Interviewer: The target is a cupin domain-containing protein from Alphaproteobacteria.

Target sequence: MADEKPRFQVFRAATAPTLDESKVLRFEGLTPEISDGLKGAVAAGVRDGSFAKILINVPGFSLAYAWHKSDYPLPLHSHDVDCCYLVIAGELTVGTETLGKGDGFFVPAGSAYTFFTGAEGVEFIEFRHANSWNIVFKSKNPAAWAKIADKAAARREAWQDEAQPFGLVEPVAEGVGS

Starting minibinder: MMDFDAMTLKELYKVFLDYLADHPEDNNSDEQINIFDLWQFAEDPNDPEPIAALIKFLKERLG

Predicted complex (target, then binder):
């Protein structure tokens, strides 16, 4: 297929594809220790604490909406492109800086980072000058992964009650009892 | 001449991030990753362990 030129387009968060559906993310650097850590965190429910939509994705430009639920334990990682983050609701703490609505931060390609999510969660916009990027998890110590898994397990029940900000259709709501 | 023991945490963290930006050859070291891991899981903002690791890192490199 020939590459399409970017065209004028409108995006809507409610109908935009999820991060998984978009296939923009490439997992790289998966050693056995990191793979085991990720499996443990997923089994503990870490995916229940985060959500992302790809609002626009064209050559050289992407914009994503992300939502982390209360106290979400984001694993330490890097991306292979520069990333810029703008908080639109709630708060997060990156390093020593607590950021709220209208605040943000920039992460250069290859730099390891994480942040703490506030007790009310955080919603933010992710901007990248690319339409595909990697994720490389950095923690090699199983104890760090165990702490991530423990935090996810401790929050998992509470996360079920945290309503998605956009009109996200509940997964399998049709045909599955609440 | 920097006195890391006299710096606030915000000052120390800024020096740390500037060091990493200026020294990409030292990026992603085991020592750096350990500092981030300790920081991420400190349950008390007064936990001395991540702070001591950060000061040790900076003294060894910027001294």
């Amino acid at each position: 297929m020939a590459d399409e030129k970017p065209r004028f387009q409108v995006f809507r968060a409610a109908t935009a594809p999820t991060l998984d559906e978009s296939k923009v993310l490439r997992f790289e650097g998966l050693t056995p220790e990191i793979s085991d850590g990720l499996k443990g965190a997923v089994a503990a429910g870490v995916r229940d604490g985060s959500f992302a939509k790809i609002l626009i994705n064209v050559p050289g430009f992407s914009l994503a909406y992300a939502w982390h639920k209360s106290d979400y334990p984001l694993p330490l990682h890097s991306h292979d492109v520069d990333c810029c983050y703008l908080v639109i609701a709630g708060e997060l703490t990156v390093g020593t800086e607590t950021l709220g609505k209208g605040d943000g931060f920039f992460v250069p390609a290859g730099s390891a980072y994480t942040f703490f999510t506030g007790a009310e969660g955080v919603e933010f916009i992710e901007f990248r000058h690319a339409n595909s990027w990697n994720i490389v998890f950095k923690s090699k110590n199983p104890a760090a992964w165990a702490k991530i898994a423990d935090k996810a397990a401790a929050r998992r029940e509470a996360w079920q009650d945290e309503a998605q900000p956009f009109g996200l259709v509940e997964p399998v709501a049709e045909g599955v009892g609440s | 001449m920097m006195d890391f023991d006299a710096m606030t945490l915000k000052e120390l963290y800024k020096v740390f991030l500037d060091y990493l930006a200026d020294h990409p050859e030292d990026n992603n070291s085991d020592e750096q990753i350990n500092i981030f891991d300790l920081w991420q899981f400190a349950e008390d903002p007064n936990d001395p362990e991540p702070i001591a690791a950060l000061i040790k890192f900076l003294k060894e490199r910027l001294g």

Designer: All structures and binding outcomes here are computed predictions, not measurements.

Interviewer: What happens on changing the binder's tyrosine 13 to phenylalanine? This first-helix residue rests against target Gly95 and Thr96.

Designer: The variant ranks better and becomes the running best. Phe13 keeps only Gly95, which binder Leu17 now also touches, and binder Lys10 loses its salt bridge to target Glu97. These contacts don't explain the gain.

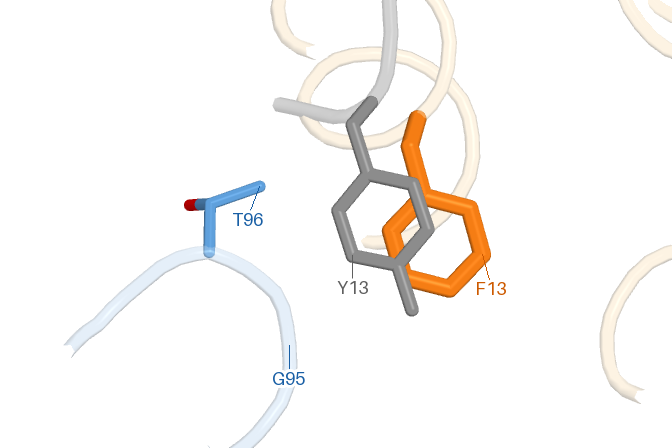
Tyrosine 13 to phenylalanine beside Gly95 and Thr96, with the old side chain gray, the new one orange and target residues blue. In every panel, a dashed line is a polar contact in that particular model; the text counts only contacts that most of the models share.

Interviewer: Next come leucine 17 to asparagine, asparagine 28 to histidine and aspartate 37 to asparagine. Leu17 touches target Gly95, loop residue Asn28 hydrogen-bonds to the target's Gly110 backbone, and Asp37, in the second helix, hydrogen-bonds to target Ser139 and touches Ala144.

Designer: That ranks far worse, with no reliable placement of the binder. Disrupted hydrogen bonds could contribute, but no single change can be blamed.

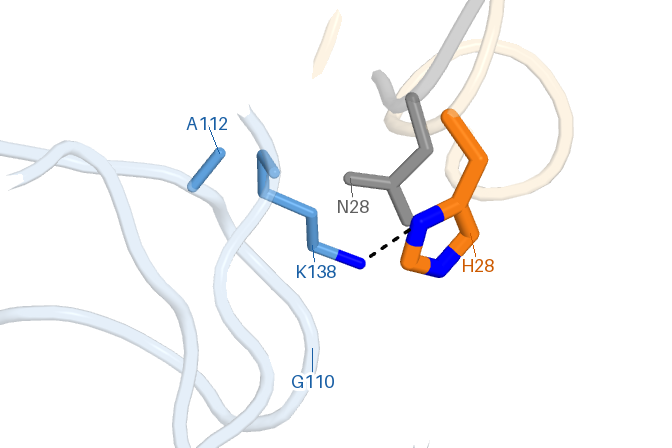
Asparagine 28 to histidine, with target Gly110, Ala112 and Lys138.

Interviewer: And phenylalanine 41 to methionine? This second-helix ring lies against target Ala144, Lys147, Ile148 and Lys151.

Designer: Predicted binding is weaker. Met41 touches target Ala143 and Ala144 but loses the rest. In this setting, the slimmer side chain may cover the target's helix less well.

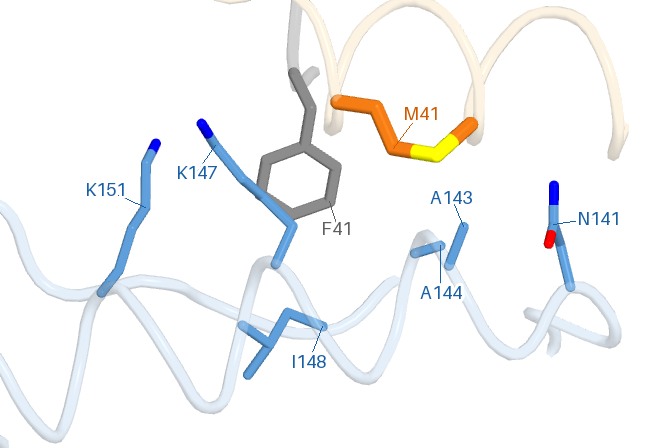
Phenylalanine 41 to methionine, with target Ala143, Ala144, Lys147, Ile148 and Lys151.

Interviewer: What about lysine 14 to aspartate with aspartate 30 to glutamate? Lys14 grazes target Thr96 and Glu97, while Asp30, in the second helix, forms a salt bridge with target Lys140.

Designer: The pair ranks worse. Asp14 hydrogen-bonds to target Thr96, but Glu30 finds no lasting partner. The lost salt bridge may be responsible, as may placing a negative charge near target Glu97.

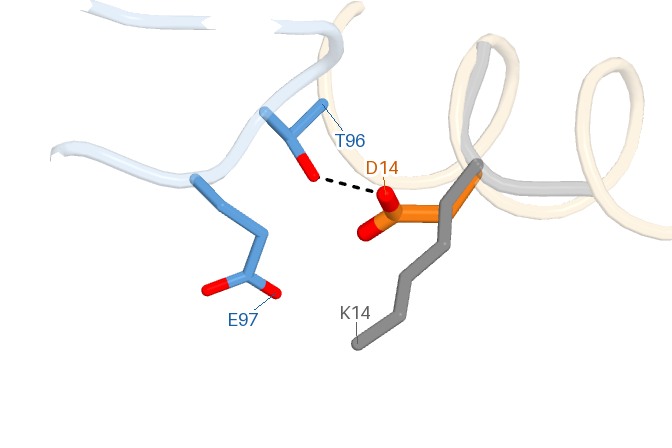
Lysine 14 to aspartate, with target Thr96 and Glu97.

Interviewer: How does tryptophan 39 to tyrosine fare? Trp39 sits in the second helix, against target Phe116.

Designer: It is predicted to bind much more weakly. Tyr39 only brushes target Gly95, Thr96 and Phe116. With these neighbours, the smaller ring seems unable to make close contact.

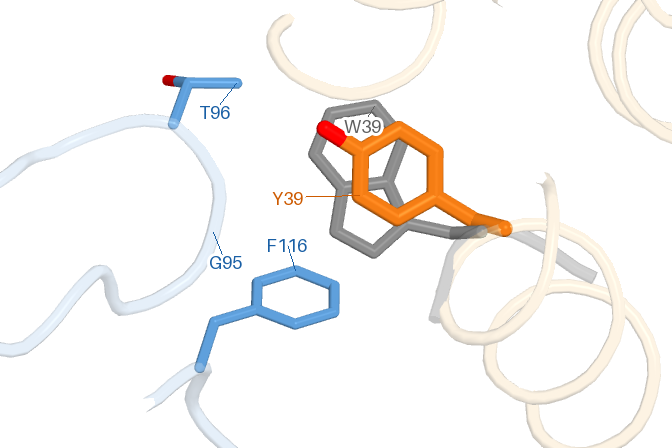
Tryptophan 39 to tyrosine, with target Gly95, Thr96 and Phe116.

Interviewer: Take phenylalanine 36 to histidine with glutamine 40 to leucine, both in the second helix. Phe36 touches target Leu76, and Gln40 touches target Phe116 and hydrogen-bonds to the Leu74 backbone.

Designer: This ranks far worse, and the binder's position becomes uncertain. Histidine is a more polar partner for Leu76, and leucine's side chain cannot hydrogen-bond. Either could matter.

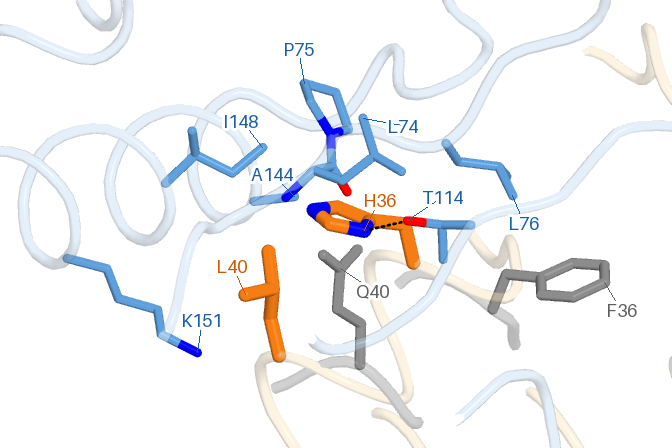
Glutamine 40 to leucine and phenylalanine 36 to histidine, with target Leu74, Leu76 and Thr114.

Interviewer: And lysine 14 to serine, asparagine 28 to glutamine and phenylalanine 36 to isoleucine? The old residues lie by target Thr96 and Glu97, Gly110, and Leu76, respectively.

Designer: The variant ranks far below the running best, without a trustworthy binding arrangement. A longer amide might miss the Gly110 backbone, and branched isoleucine might fit Leu76 poorly, but these effects can't be separated.

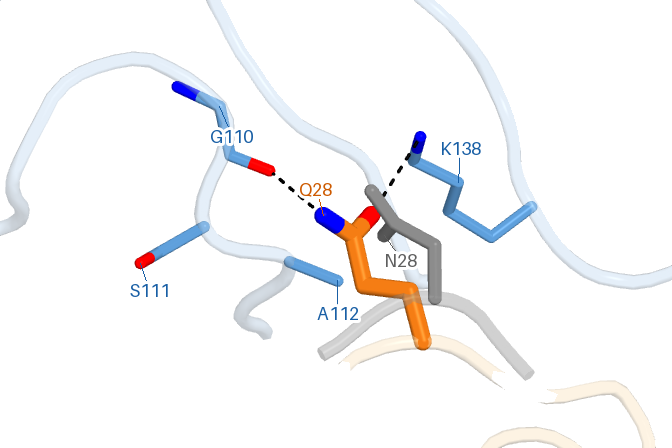
Asparagine 28 to glutamine, with target Gly110, Ser111, Ala112 and Lys138.

Interviewer: Consider lysine 10 to phenylalanine, isoleucine 33 to valine and phenylalanine 36 to leucine. First-helix Lys10 touches target Thr96, second-helix Ile33 touches target Leu76 and Lys138, and Phe36 shares Leu76.

Designer: Predicted binding is far weaker, although each position keeps its partners. The contacts offer no clear explanation, though shrinking both side chains around Leu76 may loosen the packing.

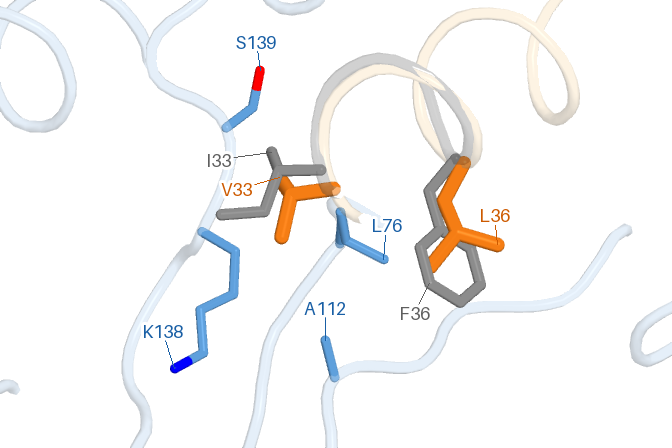
Isoleucine 33 to valine and phenylalanine 36 to leucine, with target Leu76, Ala112 and Lys138.

Interviewer: What of isoleucine 33 to methionine with glycine 63 to glutamine? Ile33 meets target Leu76 and Lys138, while Gly63, at the binder's end, has no stable contact.

Designer: It ranks better, and both changes enter the running best. Met33 keeps those partners and adds target Ala112, while Gln63 stays unengaged. Methionine's longer, flexible chain is a plausible reason, though that change isn't tested alone.

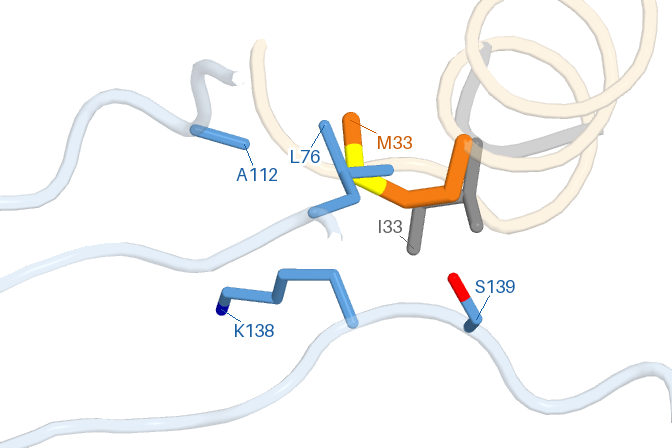
Isoleucine 33 to methionine, with target Leu76, Ala112 and Lys138.

Interviewer: Now phenylalanine 13 to tyrosine, phenylalanine 36 to methionine and tryptophan 39 to tyrosine. Phe13 touches target Gly95, Phe36 touches Leu76, and Trp39 touches Thr96 and Phe116.

Designer: The ranking is about level, so the running best stays. Tyr13 regains target Thr96, Met36 holds Leu76, and Tyr39 makes only glancing contact. Tyr39's earlier cost therefore seems to depend on the surrounding residues.

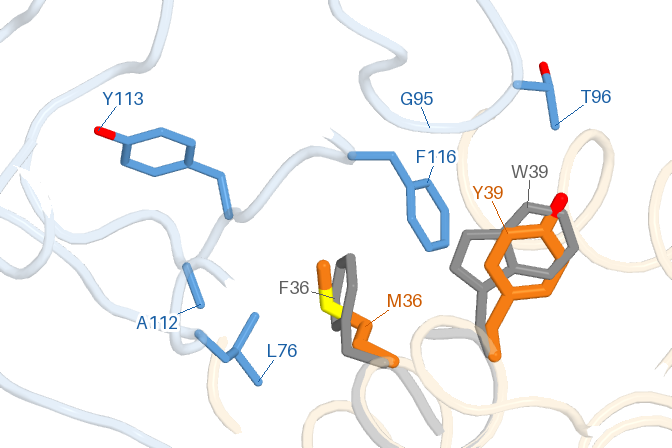
Tryptophan 39 to tyrosine and phenylalanine 36 to methionine, with target Leu76, Gly95, Thr96 and Phe116.

Interviewer: And phenylalanine 36 to leucine with aspartate 37 to tyrosine? Phe36 meets target Leu76, and Asp37 hydrogen-bonds to target Ser139 beside Ala144.

Designer: They rank far worse, leaving no dependable model of the complex. Tyrosine may be too bulky for aspartate's place, but Leu36 also appears in an earlier variant that ranks far worse.

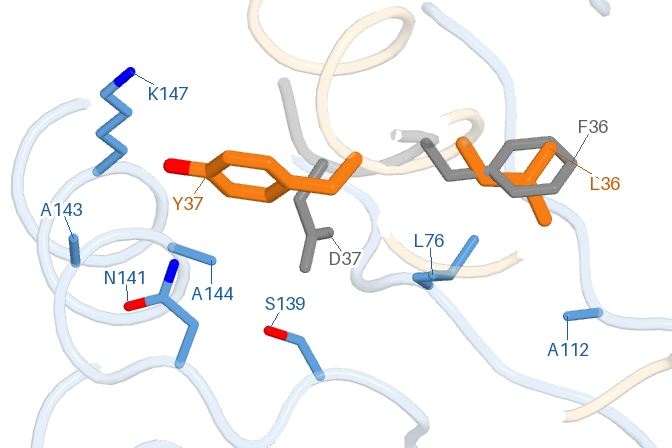
Aspartate 37 to tyrosine and phenylalanine 36 to leucine, with target Leu76, Ser139 and Ala144.

Interviewer: What does asparagine 28 to alanine do alone? Asn28 has that hydrogen bond to the target's Gly110 backbone.

Designer: The variant is predicted to bind far more weakly. Ala28 loses the bond and merely skims target Lys138. This suggests the short amide anchors the loop, consistent with the poor rankings of variants carrying histidine or glutamine there.

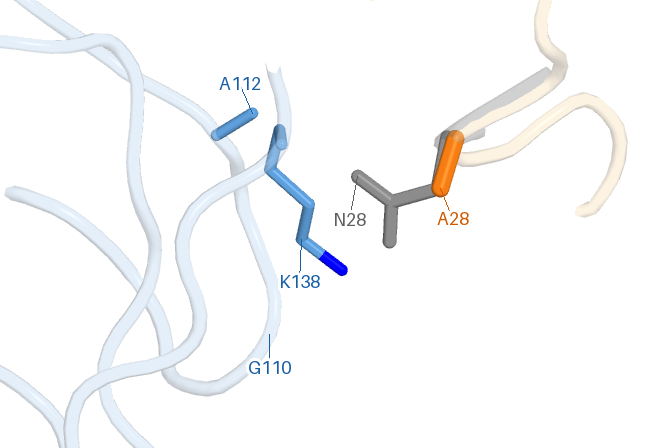
Asparagine 28 to alanine, with target Gly110, Ala112 and Lys138.

Interviewer: How about glutamine 40 to tyrosine? Gln40 hydrogen-bonds to the target's Leu74 backbone and leans on Phe116.

Designer: It ranks about the same and isn't kept. Tyr40 hydrogen-bonds to the backbone of target Leu74 and Phe115, and contacts Thr114, Phe115 and Phe116. There seems to be room for a polar ring, but the added contacts bring no predicted gain.

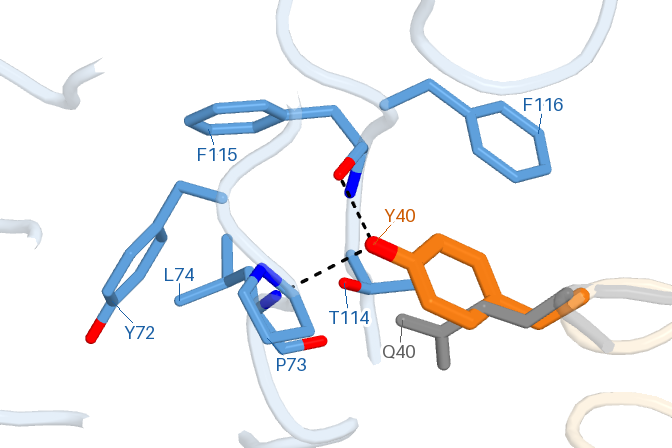
Glutamine 40 to tyrosine, with target Leu74, Thr114, Phe115 and Phe116.

Interviewer: Suppose phenylalanine 13 to tyrosine, tryptophan 39 to tyrosine and phenylalanine 41 to methionine come together. Phe13 touches target Gly95, Trp39 touches Thr96 and Phe116, and Phe41 spans Ala144, Lys147, Ile148 and Lys151.

Designer: This ranks better and becomes the running best. Tyr13 touches target Gly95 and Thr96, Tyr39 settles against Phe116, and Met41 meets Ala143, Ala144 and Lys147. Binder Glu43 now reaches target Lys147, while binder Gln40 trades its Leu74 hydrogen bond for contact with Thr114. Each incoming residue ranked worse in a single-change comparison, before Met33 and Gln63 arrived, so the gain probably reflects how they fit together.

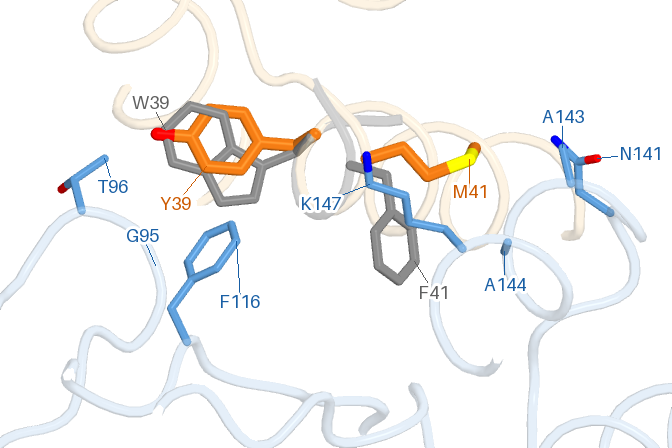
Phenylalanine 41 to methionine and tryptophan 39 to tyrosine, with target Phe116, Ala143, Ala144 and Lys147.

Interviewer: And methionine 33 to isoleucine with aspartate 37 to glutamate? Met33 touches target Leu76, Ala112 and Lys138, and Asp37 hydrogen-bonds to target Ser139 and touches Ala144.

Designer: Predicted binding weakens, so neither is kept. Ile33 loses target Ala112, and Glu37 swaps the Ser139 hydrogen bond for bonds to the backbone of target Lys140 and Asn141. Either the shorter reach at 33 or the longer acid at 37 could be responsible.

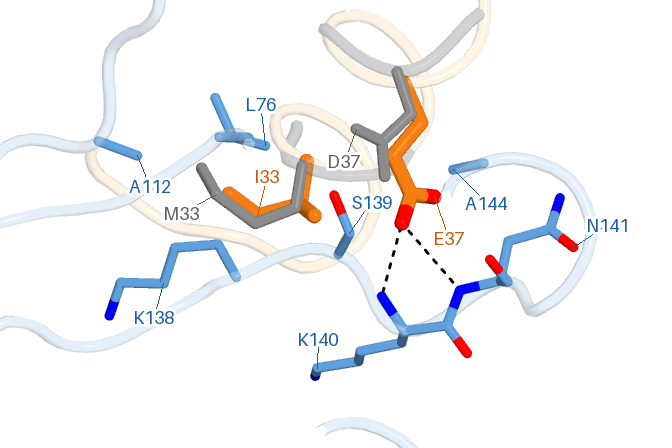
Aspartate 37 to glutamate and methionine 33 to isoleucine, with target Ala112, Ser139, Lys140 and Asn141.

Interviewer: Which design is best overall?

Designer: The one carrying Met33, Tyr39, Met41 and Gln63, with Tyr13 restored. It ranks far better than the start, and its interface is predicted with confidence.

Final sequence: MMDFDAMTLKELYKVFLDYLADHPEDNNSDEQMNIFDLYQMAEDPNDPEPIAALIKFLKERLQ

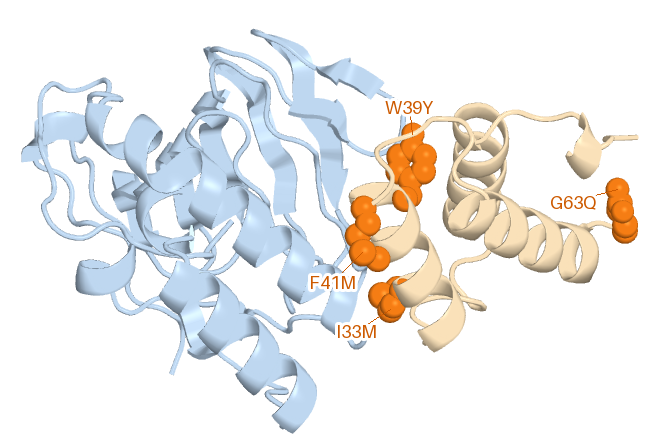
The final complex, with the target pale blue, the binder pale orange and side chains that differ from the start as orange spheres.

Interviewer: What does this target want from a binder?

Designer: The predictions favor short polar side chains: Asn28 for the target's Gly110 backbone, Asp30 for Lys140 and Asp37 for Ser139. Only position 28 is tested alone. Around target Leu76, they favor long or aromatic hydrophobic residues, namely Met33 and Phe36, with Met36 tolerated in one combination. Position 40 accepts glutamine or tyrosine against target Thr114 and Phe116.

The binder's Lys10, Tyr13 and Leu17 cover target Gly95 and Thr96, and its Glu43 forms a salt bridge with target Lys147. Tyr39 against target Phe116 and Met41 against the target's helix are favored together, alongside Tyr13 and Met33.

The predictions argue against replacing Asn28 or introducing Tyr39 or Met41 alone. Less certainly, they discourage lengthening either aspartate or putting leucine, isoleucine or histidine at 36.